User: The target is a cupin domain-containing protein from Betaproteobacteria.

Target sequence: MGGPDYSPVFGGCVEGDRMMVAVMRAPAGKFADLHSHPNEQWIYILEGRLEFHIEDQVQILGPGAVIYIPAEKLHKAGALPDSDCVFFTCKDAASGLHGTKHPE

Starting antibody Fv, numbered sequentially along each chain: VH: EVKLEESGGGLVQPGGSLKLSCAASGFKFNIYHLSWVRQTPDKRLELVAATFAVEDVAYYPDSVKGRFTISRDRAKNTLYLQMSSLKSEDTAMYYCTRSSYESSFFLKYWGQGTLVTVSA VL: DIVMTQSQKFMSTSVGDRVTVTCKASQNIYSSLAWYQQKPGQSPKGLIYSASTRASGVPDRFIGSGSGTDFTLTISNVQSGDLAEYFCQQADNFLITFGAGTKLELK

Co-folded model of the target and the binder:
Amino acid sequence: MGGPDYSPVFGGCVEGDRMMVAVMRAPAGKFADLHSHPNEQWIYILEGRLEFHIEDQVQILGPGAVIYIPAEKLHKAGALPDSDCVFFTCKDAASGLHGTKHPE
Amino acid sequence: EVKLEESGGGLVQPGGSLKLSCAASGFKFNIYHLSWVRQTPDKRLELVAATFAVEDVAYYPDSVKGRFTISRDRAKNTLYLQMSSLKSEDTAMYYCTRSSYESSFFLKYWGQGTLVTVSA
Amino acid sequence: DIVMTQSQKFMSTSVGDRVTVTCKASQNIYSSLAWYQQKPGQSPKGLIYSASTRASGVPDRFIGSGSGTDFTLTISNVQSGDLAEYFCQQADNFLITFGAGTKLELK
């Protein structure tokens, strides 16, 4: 399963009635473009490290970190070049799987 | 206004060293990926060093790995390229570049360049 | 390394024409492609990212398209100021690579 045109992440997804969950892999050294989506999104990092940007804040986050992305909030992220980042994520199912790219 | 101003280029002999500087202003220096791109006399463009926004994680192509070091001084808003063991094929115009925020590997802003000539 | 190929080194055109510059990637880069313009004596300038998104201030006559391995930059209604060299660049990963460039010249 390939990602949308703003994101290089891929993985398996399971969709319930109201929620969808996935274990995703962000390939080392690739970066998702700035985007937003109507879903709230939770991310729990299992392996590797992610450089994560939201609201002009930037952090490197590793295993055990929990990330909350509010609905419609612009964000971007990428795995550092030394390894893939594997993470668990969930969103609500009603708003679909894909976000919207935000050009400059 | 975003500004990137390179300096430190010049004539150097093979085996020599040179340190390039890029003074940056007009943007939040610490949240962007920054890089050095060179243009050789045949006009080809090549990335020679890049760094991620946090912790100065840096990467290099094989052509310069072990010889070039990128660093940033966050207090002075200055990006550096330390070059050593210079070869004639390193002769090029060296550009400092800043990524766009919307797409991290799109080089939105380029400086004017500084010329490095490696010749006996 | 991802090799970016621009098969035409030079292209001749006339003001008012439509010209298409091509770029091929050695592997699938999805839509992660940028285009740059370089006028004589100047630094490169970003035109297009994500294959088809124009950077701020770039005229509508510059049209990027393609995905996967095959990409084009089309310039409609060519103006004298568009006579420059055009480079494609893959943005799929941190070790970005460029095509060799295509120089657009007046007939």

Expert: All structures and outcomes here are computed predictions, untested by experiment.

User: The first step combines VH V54L with VL D92R and N93D. VH Val54 packs against target Val58 and Ile60 and hydrogen-bonds to Glu51 through its backbone. VL Asp92 forms a salt bridge with target Lys30, which VL Asn93 only grazes. What happens?

Expert: Predicted affinity decreases, so the starting design remains the current lead. The leucine keeps the packing and adds target Gln59, but loses the backbone bond. VL Arg92 turns to target Pro8, while VL Asp93 takes over the salt bridge. Either rearrangement could be costly.

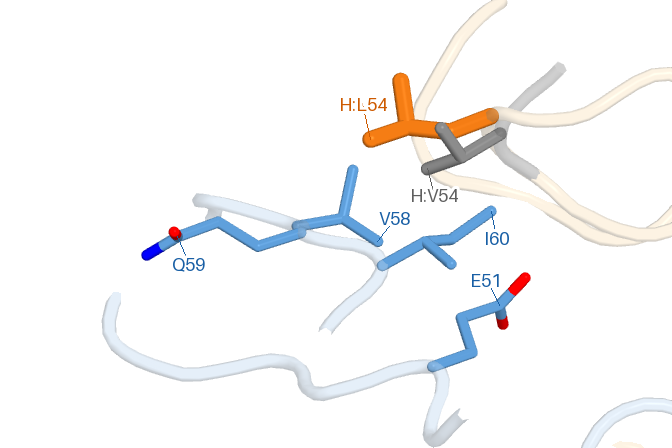
VH V54L beside target Glu51, Val58, Gln59 and Ile60, with the old side chain gray, the new one orange and target residues blue. Each close-up shows one of several predicted models, with close polar atoms joined by dashes; the description keeps to bonds found in a majority of the models.

User: What about VL Y49D, T53S and D92Q? VL Tyr49 and Thr53 rest on target Pro103, the tyrosine also bonds to the Glu104 backbone, and VL Asp92 pairs with Lys30.

Expert: The modelled interface deteriorates, and the set is dropped. The aspartate finds no stable partner, while the serine and glutamine only brush target Pro103 and Lys30. Lost packing and the lost salt bridge may both matter.

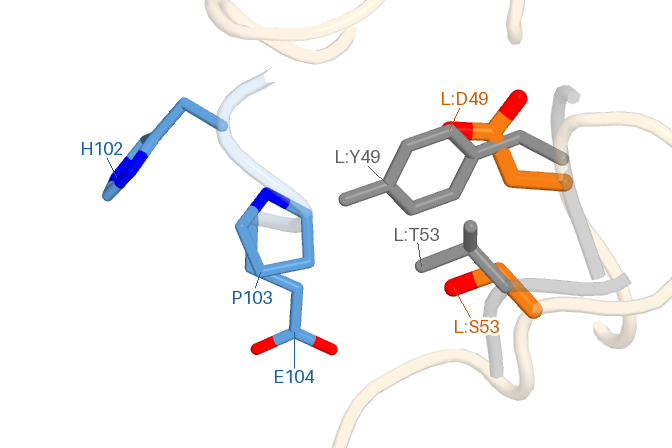
VL Y49D and T53S near target His102, Pro103 and Glu104.

User: Next are VH I31L, VH K108Y and VL Y49V. VH Ile31 lies against target Asp56 and Val58, VH Lys108 forms a salt bridge with Glu104, and VL Tyr49 contacts Pro103 and Glu104.

Expert: These are predicted to be tolerated, without displacing the current lead. The leucine keeps its neighbors and adds target Gln57. Neither VH Tyr108 nor VL Val49 holds a contact, suggesting that the target's C-terminal tail contributes little.

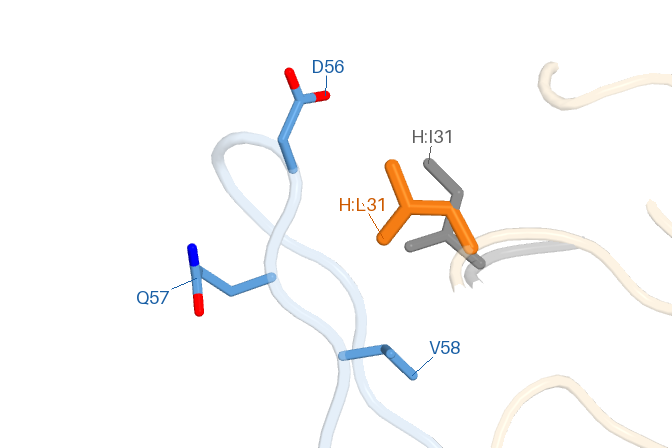
VH I31L with target Asp56, Gln57 and Val58.

User: How does VH F52H fare? The phenylalanine packs against target Glu51, Leu80 and Pro81.

Expert: It is less likely to bind, by the model, and is set aside. The histidine hydrogen-bonds to target Glu51 and keeps Leu80, but leaves Pro81. VH Ala53 also loses its backbone bond to Glu51, so the new bond may come at the expense of the loop's fit.

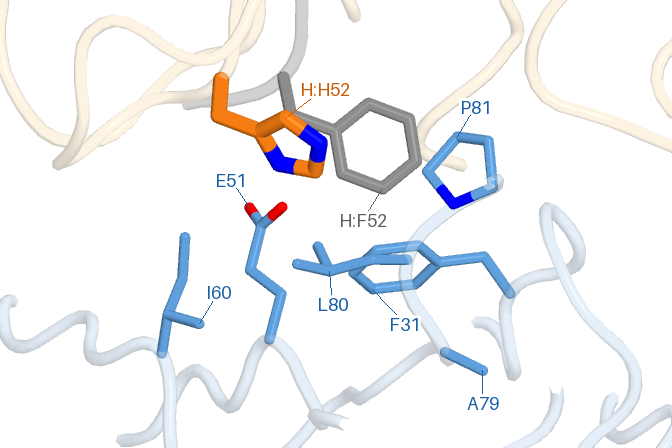
VH F52H among target Glu51, Leu80 and Pro81.

User: And VH H33V? This histidine touches target Phe31 and hydrogen-bonds to Glu51.

Expert: The change is predicted to be damaging and is not kept. Valine makes no lasting contact, probably because it is short and its side chain cannot hydrogen-bond.

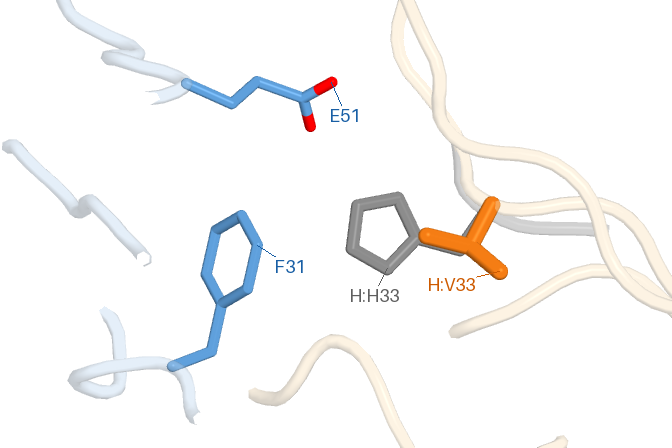
VH H33V near target Phe31 and Glu51.

User: VH Ala53 bonds to target Glu51 through its backbone. What does A53P do?

Expert: Predicted affinity increases, and this becomes the current lead. Proline has no backbone NH to donate, but its ring packs against target Glu51 and Val58, and VH His33 now packs against Glu51 too. That fit, perhaps with a stiffer CDR-H2, seems to outweigh the lost bond.

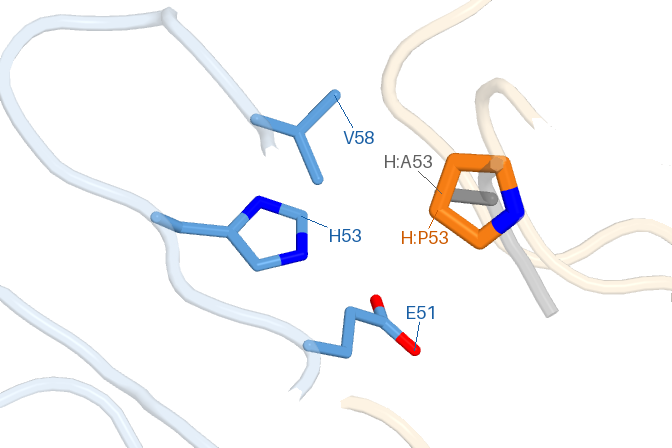
VH A53P with target Glu51, His53 and Val58.

User: VH Ser100 makes only glancing contact with target Lys76. What about S100A?

Expert: The modelled interface deteriorates, so serine stays. Alanine grazes the same lysine, and the contacts do not explain the decline.

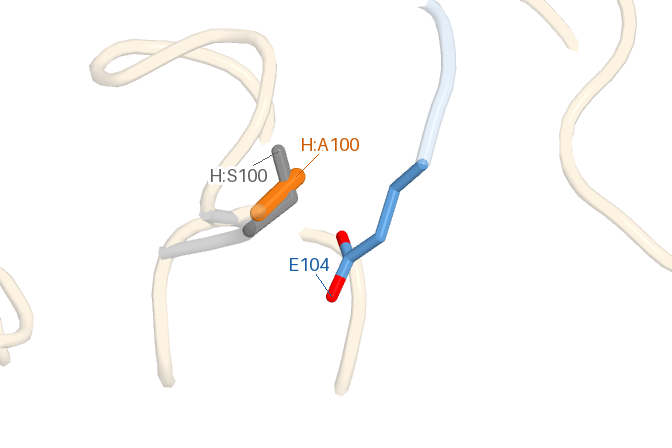
VH S100A near target Glu104.

User: Now VH Y101D. The tyrosine packs against target Leu34 and Lys76, and makes a backbone hydrogen bond to that lysine.

Expert: Predicted affinity holds about level, and the current lead stands. Aspartate loses the packing and sits near the like charge of target Glu104, but the backbone bond survives and VH Ser100 adds its own to Lys76. The main chain may matter more here than the ring.

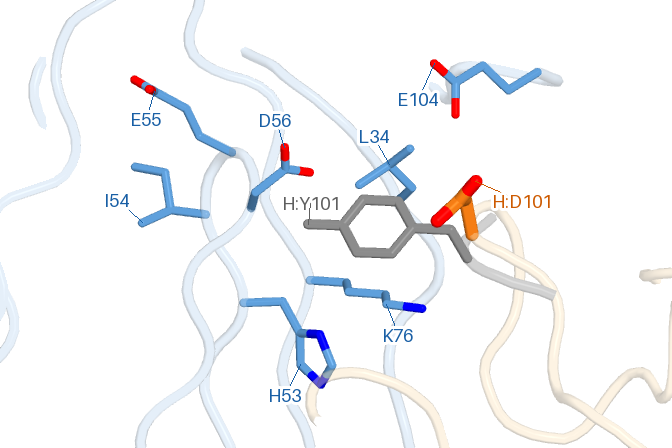
VH Y101D among target Leu34, Lys76 and Glu104.

User: What comes of VL N93Y, where the asparagine just skims target Gly29 and Lys30?

Expert: It is predicted to be advantageous and joins VH Pro53 in the current lead. The tyrosine packs against target Gly29. Glycine leaves its backbone exposed, which plausibly suits a flat ring.

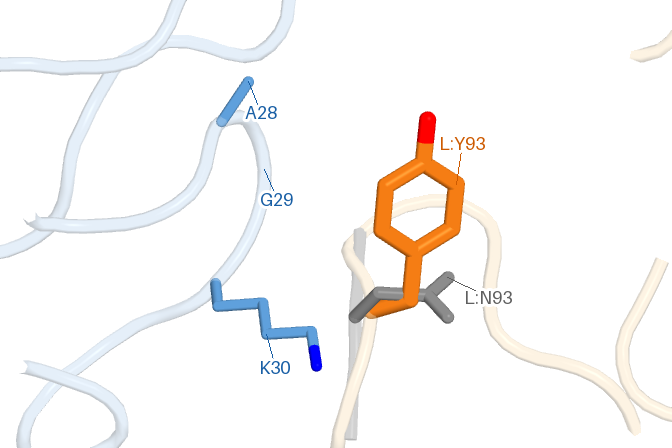
VL N93Y beside target Ala28, Gly29 and Lys30.

User: Consider VL Y49R, R54S and S56A. VL Tyr49 bonds to the backbone of target Glu104, VL Ser56 brushes that residue, and VL Arg54 has no regular partner.

Expert: The design is about as likely to bind, by the model, and is not adopted. VL Arg49 forms a salt bridge with target Glu104 and bonds to the His102 backbone, while the serine and alanine only graze Glu104. Again, the tail appears to offer little.

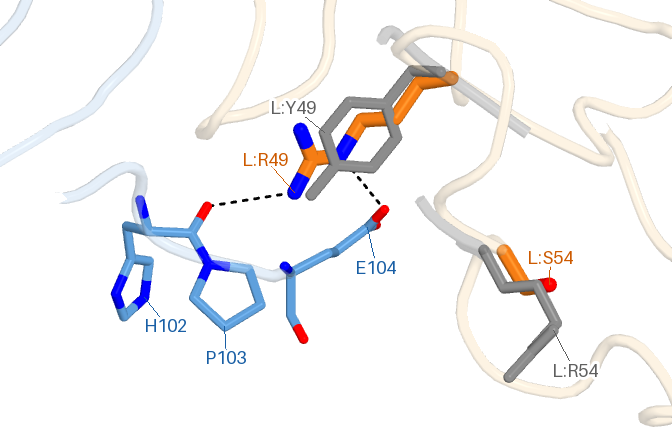
VL Y49R and R54S near target His102, Pro103 and Glu104.

User: What about VH F52N? In the current lead, the phenylalanine rests on target Leu80 and Pro81.

Expert: It is predicted to be tolerated, though phenylalanine is retained. Asparagine makes only faint contact with target Glu51, Ile60 and Leu80. The ring therefore seems dispensable in this design, and histidine's earlier penalty is hard to blame on lost packing alone.

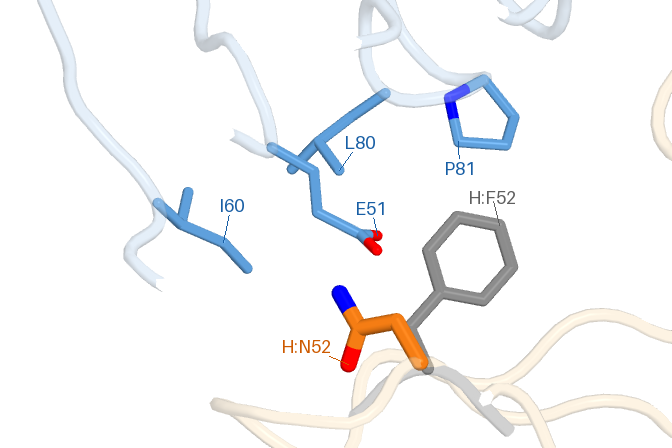
VH F52N with target Glu51, Ile60, Leu80 and Pro81.

User: VH Glu102 shares a backbone-to-backbone hydrogen bond with target Leu34 and lies against Pro103 and Glu104. How does E102T do?

Expert: The modelled interface is about as good, so the current lead is unchanged. Threonine keeps the bond and trades the tail for packing on target Leu34. The backbone bond is probably the important part.

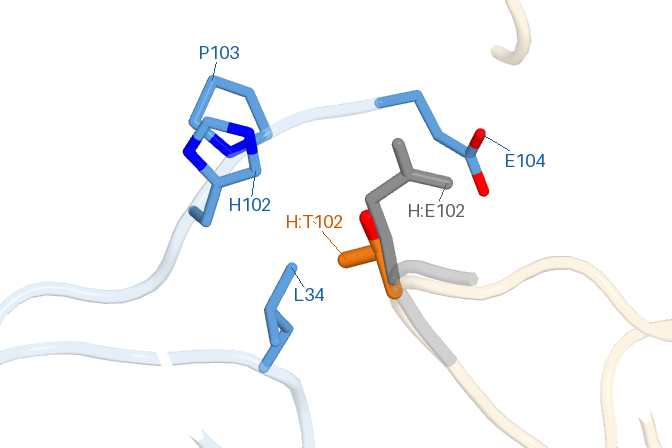
VH E102T near target Leu34, Pro103 and Glu104.

User: And VH I31H, where the isoleucine sits against target Asp56 and Val58?

Expert: Predicted affinity hardly moves, and isoleucine stays. Histidine covers the same residues, as leucine did, so this spot seems to accept varied side chains.

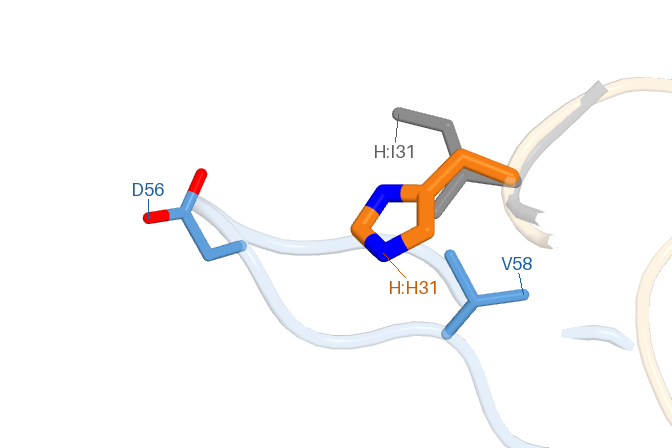
VH I31H beside target Asp56 and Val58.

User: This step brings VH S104T, VH F105Y and VL S32K. VH Ser104 touches target Phe31 and hydrogen-bonds to Lys76, VH Phe105 lies along Gly29, Lys30 and Phe31, and VL Ser32 has no stable contact.

Expert: The design is more likely to bind, by the model, and all three enter the current lead. The threonine keeps serine's contacts and bonds to target Asp33, although VH Ser103 loses its bond there. The tyrosine keeps the ring packing and adds a bond to the Gly29 backbone. The lysine packs against target Tyr6, bonds to the Phe31 backbone and forms a salt bridge with Asp33. Adding polar bonds while preserving packing likely helps, but no single change can be credited.

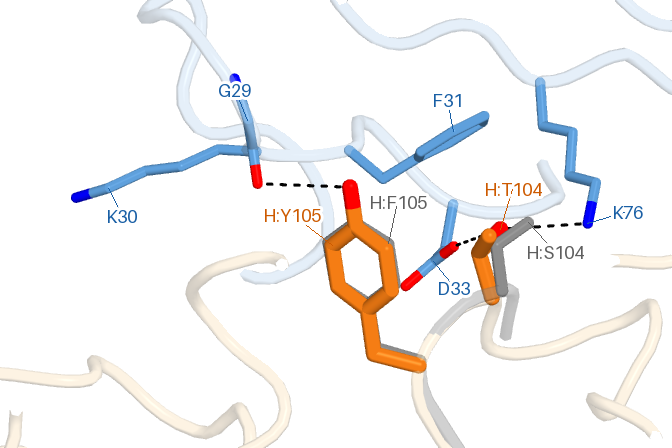
VH F105Y and S104T with target Gly29, Lys30, Phe31, Asp33 and Lys76.

User: What about VH F52L, VH Y105D and VL F94R? VH Phe52 contacts target Glu51, Leu80 and Pro81, and VH Tyr105 covers Gly29 to Phe31. VL Phe94 packs against Gly29 and Pro81, with a backbone bond to Gly29.

Expert: Predicted affinity decreases sharply, and the set is discarded. The leucine settles on target Ile60 and Leu80, and the aspartate loses all stable contact. The arginine keeps its hold on Gly29 and pairs with Glu51, but leaves Pro81. Since asparagine was tolerated at VH 52, the other two lost rings are the likelier causes, though neither is tested alone.

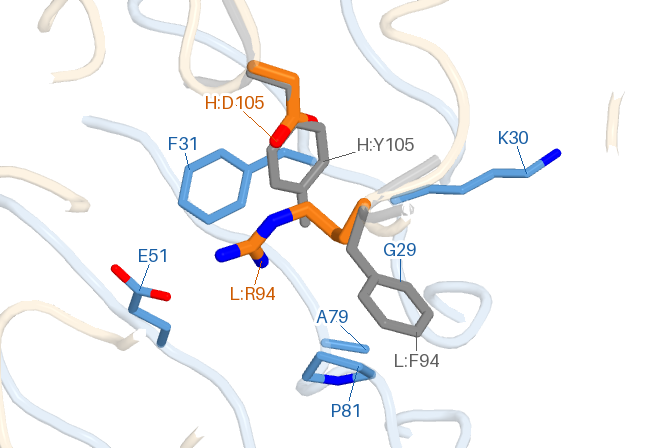
VL F94R and VH Y105D near target Gly29, Lys30, Phe31, Glu51 and Pro81.

User: How about VH Y101E? The tyrosine now packs against target Leu34, His53 and Lys76, with its backbone bond to the lysine.

Expert: This is predicted to be tolerated, but is not carried forward. Glutamate sheds the packing and approaches the like-charged target Asp56. As with aspartate, the backbone bond persists and VH Ser100 bonds to Lys76, which may compensate.

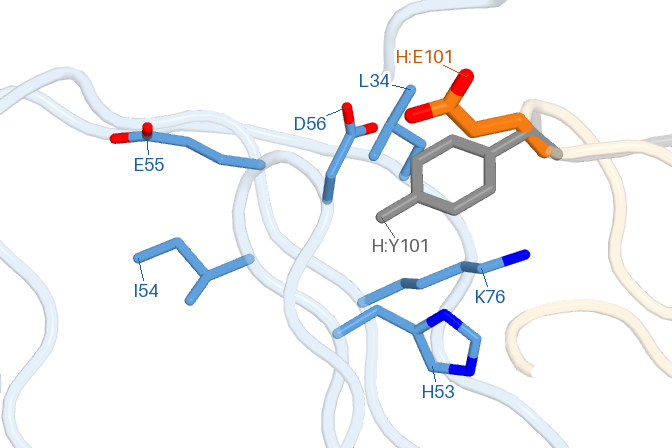
VH Y101E among target Leu34, His53, Asp56 and Lys76.

User: VH Asn30 only brushes target Val58. What does N30S do?

Expert: The modelled interface is much the same, and asparagine stays. Serine is equally peripheral. Nearby, VH Lys28 exchanges its salt bridge with target Asp56 for a bond to that residue's backbone, apparently at little cost.

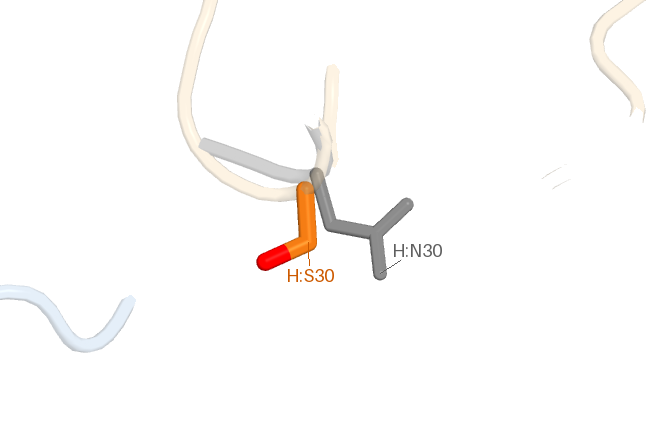
VH N30S, with no target residue close enough to be drawn.

User: Which design is best overall?

Expert: The current lead, carrying VH A53P, S104T and F105Y with VL S32K and N93Y. It is far more likely to bind than the starting design, by the model, and its interface is predicted with confidence.

Final sequence: VH: EVKLEESGGGLVQPGGSLKLSCAASGFKFNIYHLSWVRQTPDKRLELVAATFPVEDVAYYPDSVKGRFTISRDRAKNTLYLQMSSLKSEDTAMYYCTRSSYESTYFLKYWGQGTLVTVSA VL: DIVMTQSQKFMSTSVGDRVTVTCKASQNIYSKLAWYQQKPGQSPKGLIYSASTRASGVPDRFIGSGSGTDFTLTISNVQSGDLAEYFCQQADYFLITFGAGTKLELK

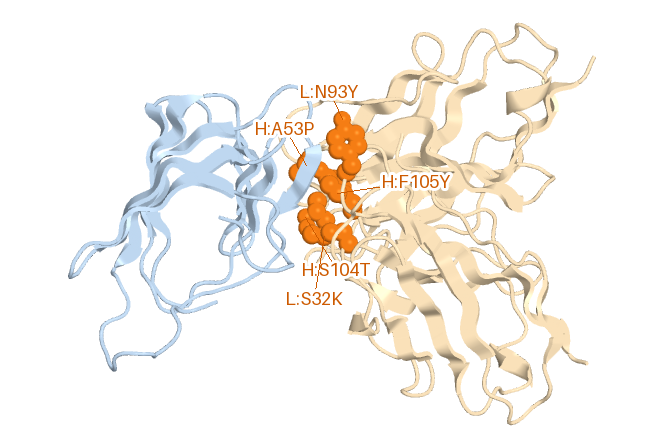
The whole final complex, with the target pale blue, the binder pale orange and side chains that differ from the start as orange spheres.

User: What does this target want from a binder?

Expert: The predictions favor aromatic cover over target Gly29 to Phe31, from tyrosines at VL 93 and VH 105 and phenylalanine at VL 94. Around target Asp33, they favor hydrogen bonding and positive charge, supplied by VH Thr104 and VL Lys32. Support for these comes from grouped changes, except at VL 93.

At target Glu51 and Val58, they favor a hydrogen-bonding histidine at VH 33 and a compact proline at VH 53. Serine is preferred to alanine at VH 100. VH 101 and 102 accept other side chains while keeping their backbone bonds to target Lys76 and Leu34, and VH 30 and 31 also look permissive.

The predictions argue against valine at VH 33, histidine at VH 52, and replacing the rings at VH 105 and VL 94 together with charged residues. Keeping VL Asp92 opposite target Lys30 looks prudent, although it is never changed alone. Extra contacts with the target's C-terminal tail bring no predicted gain.